Student: How does a nanobody grip a surface where a helix crowded with arginine and lysine lies beside aromatic and aliphatic side chains?

Tutor: That is the problem posed by this site on Plabr_0158, a UPF0102 protein from Planctomycetota. The structures and outcomes here all come from computation, with nothing measured in a lab.

Student: The target sequence is: MAPRWLRWPFGLLRPESSTGARGEKHAARYLRRLGLKIIGRNVHNRFGELDIVACDRDSIIFVEVRTRSSTRRGTPAETIGPAKQRTLSRAALSYLKSHGLLDRPARFDVITIVWDESGQPADFKHIENAFSPGE

The starting nanobody, numbered sequentially rather than by an antibody scheme, is: QVQLQESGGGLVQAGGSLRLSCAASGSDFSSYDYGWYRQAPGKQRELVAHSGAFGNTKYADSVKGRFTISRDNAKNTVYLQMNSLKPEDTAVYYCNAAPVRIGDDDTEYWGQGTQVTVSS

Here is the predicted structure of the unmutated complex.
Amino acid sequence: MAPRWLRWPFGLLRPESSTGARGEKHAARYLRRLGLKIIGRNVHNRFGELDIVACDRDSIIFVEVRTRSSTRRGTPAETIGPAKQRTLSRAALSYLKSHGLLDRPARFDVITIVWDESGQPADFKHIENAFSPGE
Amino acid sequence: QVQLQESGGGLVQAGGSLRLSCAASGSDFSSYDYGWYRQAPGKQRELVAHSGAFGNTKYADSVKGRFTISRDNAKNTVYLQMNSLKPEDTAVYYCNAAPVRIGDDDTEYWGQGTQVTVSS
């Protein structure tokens, strides 16, 4: 496997070349521009992974980021199915417990991002309060 | 590199209107998110309006219905139309540009600011 420092054309992949990694970086910047503080990214615990953890003065906001290039049909799903909601909720509650944040309001938002064939912006949606972490 | 120059600030009576302009140069205008921020003395800088490269917009709650952000791609200019101005809108207004395409350089660019003063 080629090392990270190996450059195109002889490299396999840049560390952030995937559509998902690009989407998460853009989403994090967007959230900061809104005045939110990013307190975690790609957080893993025994229940799952949380894409972005942000906060305002009162609430903890878990943000699921969905991305697609326009070479695929359709838009990224804006809703999260019940099984995924349970996994994310358990991961979120574990995060809140371990950081002493259980007394704070918490929610999940969804950001969907579409890039066109040339890598230019095509579509962006921010769905606030898509669901709440369990209980 | 992107260079930003604000204009259109000044003194205006409460209830009046101003239009701020932000002329952008140096790079592909359409590849950036633009925003208007403001900072009053002793306060933190806050987002006023966001114009995303995806065609998305967002406004601070305090300005919704009164302020409108727009772009003119032919002039490489971002505008902030400010109507029904209130004394609490008094601040230095800054234009900001952030690249949308993720790469090695995630630099955001800021203008020098333009003063808006709203008198009672």

Each mutant is compared with the baseline, the best design so far. In the binder's CDR2, N56 rests on target F124. What does N56D do?

Tutor: Predicted affinity increases, and the edit is kept. Aspartate still lies against F124, so that contact doesn't explain the gain. A negative charge may simply suit this basic target.

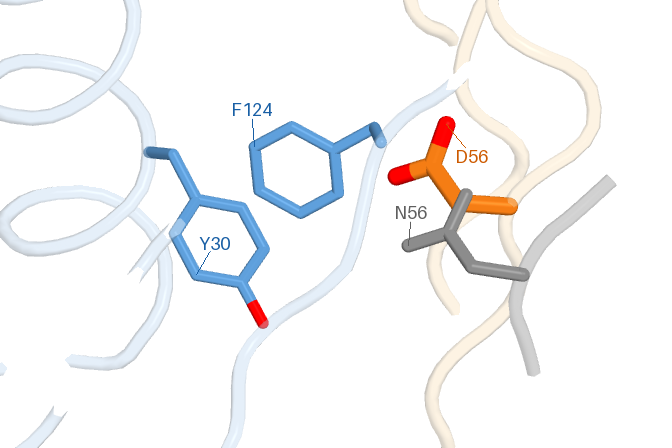
Binder edit N56D near target Y30 and F124, with the old side chain gray, the new one orange and target residues blue. Here and below, any dashes link polar atoms that lie close in one sampled model; the text follows the consensus of the predictions, so the two can differ.

Student: What about D56Q, at the same spot on target F124?

Tutor: Computed binding goes down sharply, and the model cannot place the binder reliably. Glutamine is neutral, but so is the original asparagine, so its extra length is the likelier trouble.

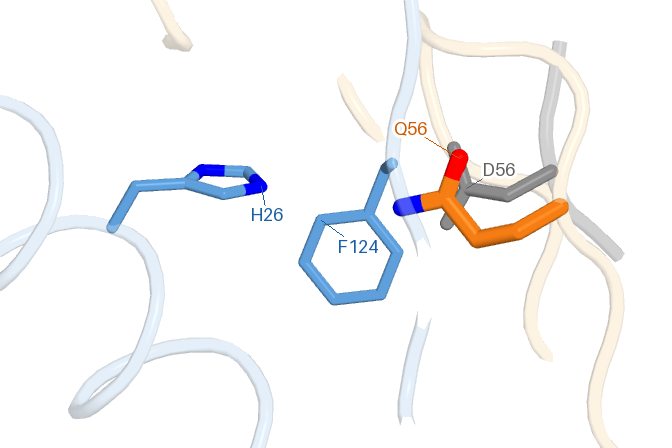
Binder edit D56Q with target H26 and F124.

Student: In CDR3, binder I102 leans on target R22 and K25. How does I102G fare?

Tutor: It is far less likely to bind, by the model, and has no dependable pose. Glycine probably gives up packing against those long side chains while loosening the loop.

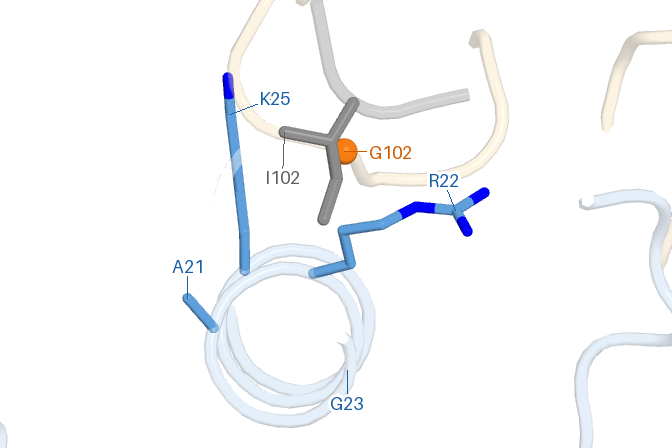
Binder edit I102G, overlaid on the baseline pose, near target R22 and K25.

Student: Take S31T/R101I. Binder S31 has no consistent target contact, and R101 grazes target Q120.

Tutor: The modelled interaction gets stronger, and both edits enter the baseline. T31 brushes Q120, while I101 settles against target K25 and R29. Removing a positive charge near this helix plausibly helps, though neither edit can be credited alone.

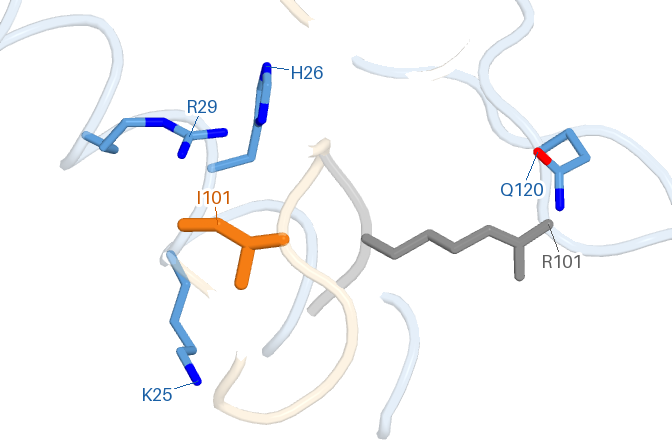
Binder edit R101I with target K25, H26, R29 and Q120.

Student: With I101 lying on target K25 and R29, what happens with I101T?

Tutor: Predicted affinity is about unchanged, and isoleucine stays. Threonine only skims target R22, which suggests that the isoleucine's packing is dispensable.

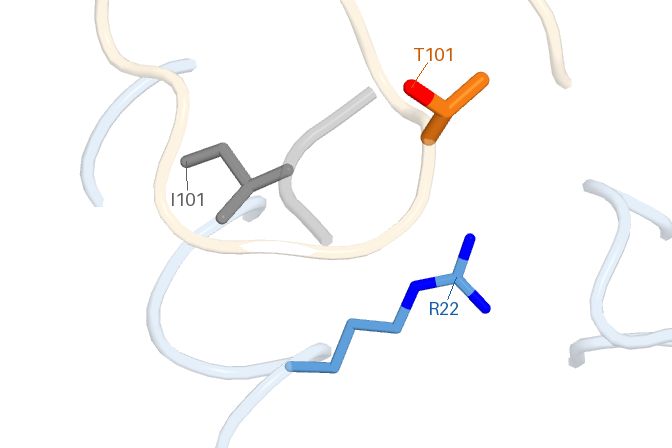
Binder edit I101T near target R22, with the old binder overlaid on the new pose.

Student: Binder E108 forms a salt bridge with target R33. And E108K?

Tutor: The mutant is expected to be a much weaker binder, with no trustworthy placement. Lysine presumably turns an attraction to R33 into repulsion.

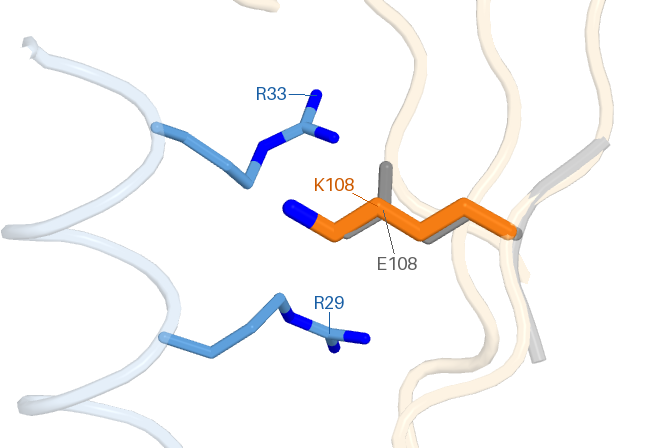
Binder edit E108K, overlaid on the baseline pose, near target R29 and R33.

Student: Consider D33S/F54L. Binder D33 pairs with the charge of target R29, and F54 nestles among target H26, I113, W115 and P121 through F124.

Tutor: Computed binding goes down steeply, leaving the pose uncertain. Serine cannot form the salt bridge, and leucine may fill the aromatic ring's pocket poorly. Either or both could be responsible.

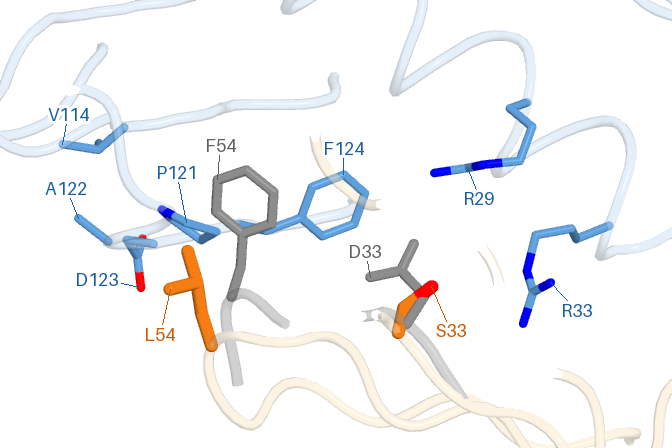
Binder edits D33S/F54L, overlaid on the baseline pose, with target R29, R33 and P121 through F124.

Student: Binder D105, in CDR3, makes no lasting contact with the target. What comes of D105E?

Tutor: Predicted affinity increases, and the edit carries forward. E105 forms salt bridges with target R32 and R41, lies along K25 and makes a backbone hydrogen bond to R29. The charge is the same, so the extra methylene probably supplies the reach. Binder Y37 and D104 also gain hydrogen bonds, and I101 replaces V100 against target P121.

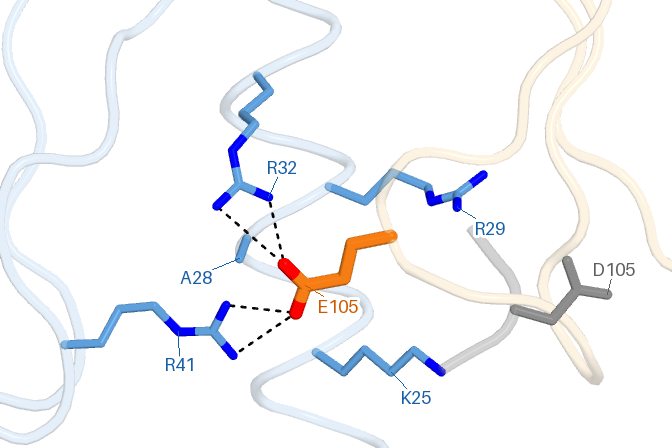
Binder edit D105E with target K25, R29, R32 and R41, the old binder overlaid on the new pose.

Student: Binder P99 only grazes target R29. How about P99E?

Tutor: The modelled interaction gets much weaker, and no reliable pose emerges. So slight a contact doesn't explain that. Proline may hold CDR3 in a shape that matters more than another acid.

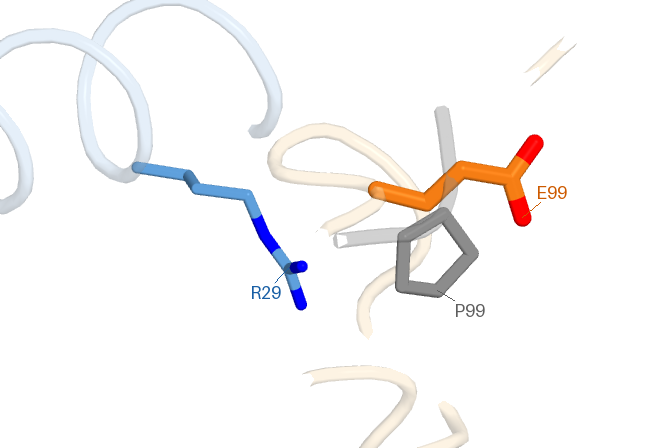
Binder edit P99E, overlaid on the baseline pose, near target R29.

Student: What of D33Q/E105Q? Binder D33 now just brushes target H26 and R33, while E105 bridges to R32 and R41.

Tutor: That mutant is much less likely to bind, by the model, and its position is unresolved. Amides can hydrogen-bond but cannot offset the arginines' charge. That is a plausible cause, though the two edits' shares are unknown.

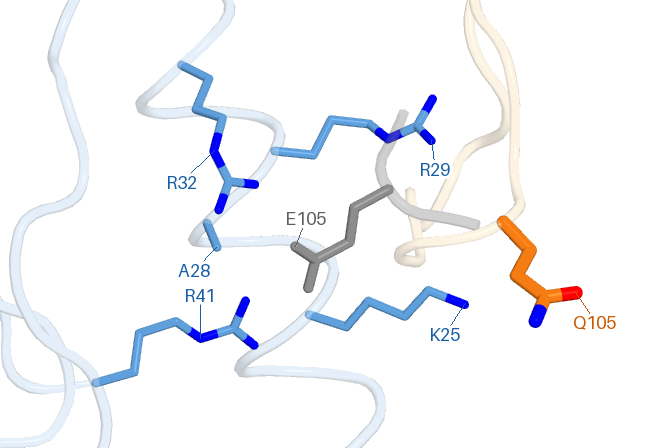
Binder edit E105Q, overlaid on the baseline pose, with target K25, R29, R32 and R41.

Student: And E105P, replacing that same partner of target R32 and R41?

Tutor: Predicted affinity decreases greatly, with no credible pose. Proline lacks both the carboxylate and a backbone NH, and it may also distort the loop.

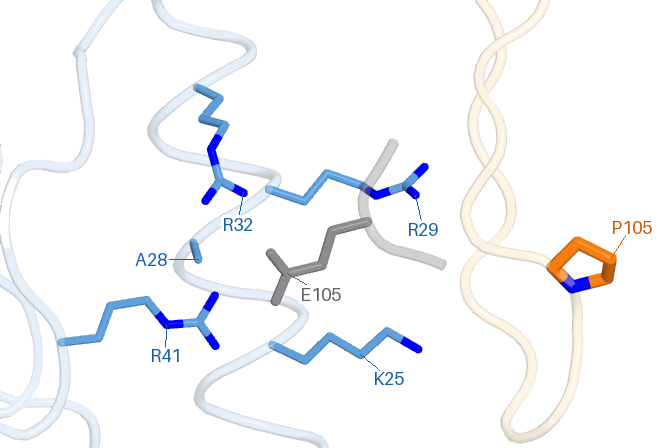
Binder edit E105P, overlaid on the baseline pose, with target K25, R29, R32 and R41.

Student: On either side, binder D104 makes a backbone hydrogen bond to target R29, and D106 lightly touches it. What does D104L/D106N do?

Tutor: Computed binding goes down a long way, and the model settles on no placement. Neither aspartate has a salt bridge in the baseline, so the pair may contribute through overall charge or loop shape.

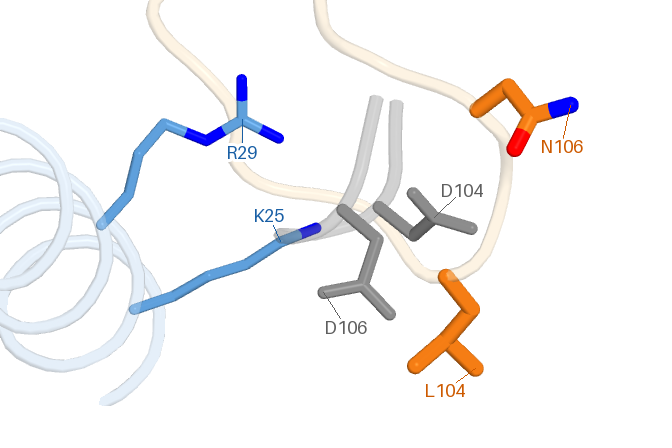
Binder edits D104L/D106N, overlaid on the baseline pose, near target K25 and R29.

Student: Binder V100 sits against target H26 and W115. What follows from V100Y?

Tutor: The design is expected to be a far weaker binder, and its pose is doubtful. Tyrosine is probably too bulky, since binder F54 already presses on those same two residues.

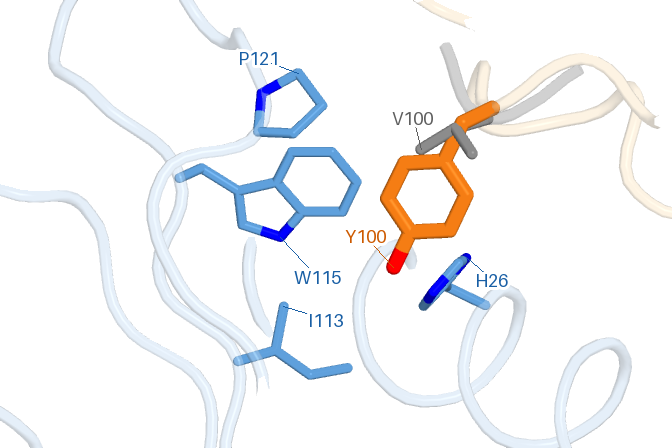
Binder edit V100Y, overlaid on the baseline pose, with target H26, I113, W115 and P121.

Student: In CDR1, binder Y34 has a backbone hydrogen bond with target R33. And Y34F?

Tutor: The modelled interaction holds roughly steady, and the baseline keeps tyrosine. F34 touches R33 only lightly, and binder T107 loses its backbone hydrogen bond to target R29. The hydroxyl appears to add little.

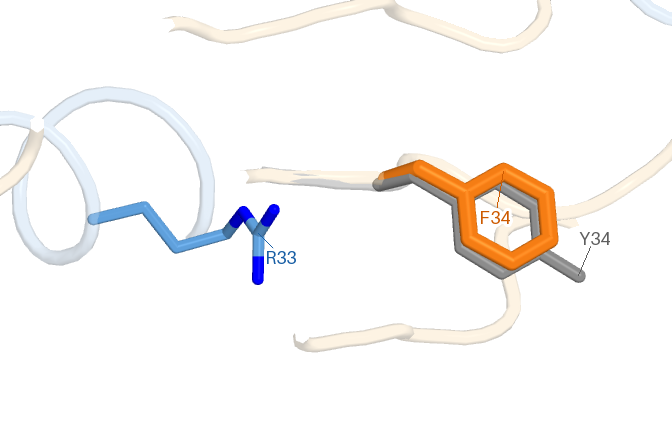
Binder edit Y34F beside target R33.

Student: Binder A98 tucks against target R29. How does A98T turn out?

Tutor: Predicted affinity decreases, so alanine stays. T98 only skims R29 and R33. Binder H50 gains a hydrogen bond to target R33, but I101, E105 and T107 each lose a contact. The branched side chain may nudge CDR3 out of place.

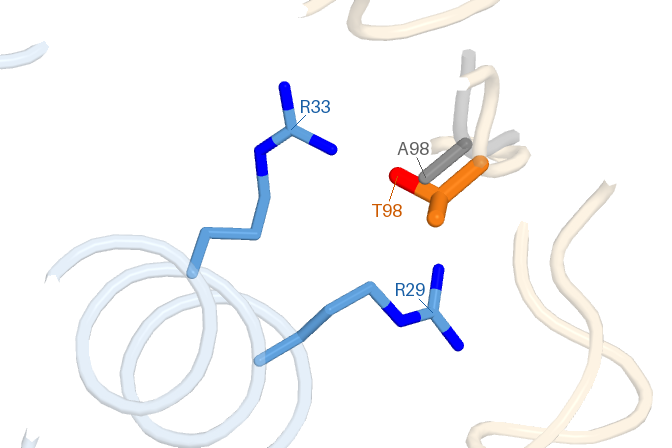
Binder edit A98T with target R29 and R33.

Student: Binder K58 lies on target L34 and forms a salt bridge with target E128. What about K58E?

Tutor: Computed binding goes down drastically, with no convincing pose. Although the site is mostly basic, this position faces an acid, which glutamate would likely repel.

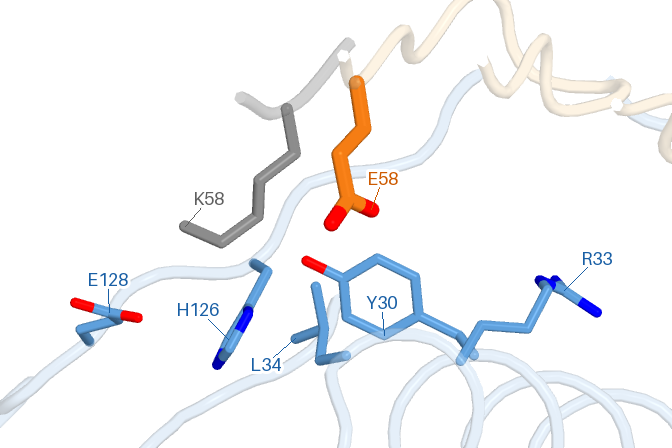
Binder edit K58E with target Y30, R33, L34, H126 and E128.

Student: Which design comes out best overall?

Tutor: The one carrying S31T/N56D/R101I/D105E. It is expected to be a much stronger binder than the start, and its modelled interface is confident.

Its sequence is: QVQLQESGGGLVQAGGSLRLSCAASGSDFSTYDYGWYRQAPGKQRELVAHSGAFGDTKYADSVKGRFTISRDNAKNTVYLQMNSLKPEDTAVYYCNAAPVIIGDEDTEYWGQGTQVTVSS

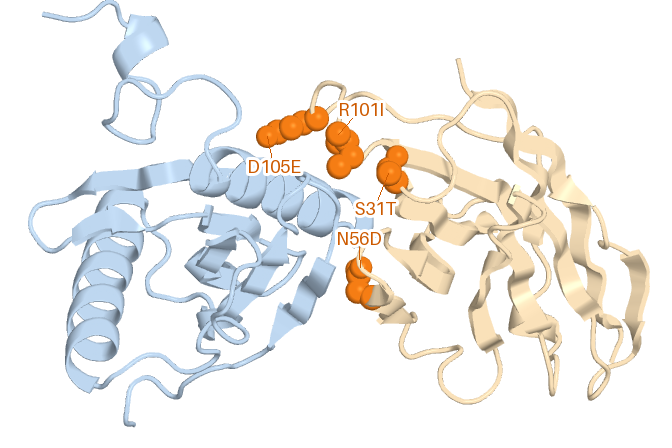
The final complex, with the target pale blue, the binder pale orange and side chains that differ from the start as orange spheres.

Student: So what does this target want from a binder?

Tutor: The predictions favor an acidic CDR3 along the basic helix, with glutamate at binder position 105 reaching target R32 and R41, and E108 retained. They also favor keeping D33, D104 and D106, although these change only in paired edits. In CDR2, they favor a short acid at 56 and lysine at 58, opposite target E128. Binder F54 fills the pocket around target W115 and F124, though its contribution is never isolated.

Shape matters too: the model prefers a small residue at binder 98, proline at 99, a compact hydrophobic side chain at 100 and isoleucine over glycine at 102. Position 101 accepts isoleucine or threonine, and 34 accepts tyrosine or phenylalanine. The changes to avoid are reversing paired charges, stripping acids from CDR3, adding bulk at 56, 98 or 100, and assuming that an acid helps everywhere on a basic target.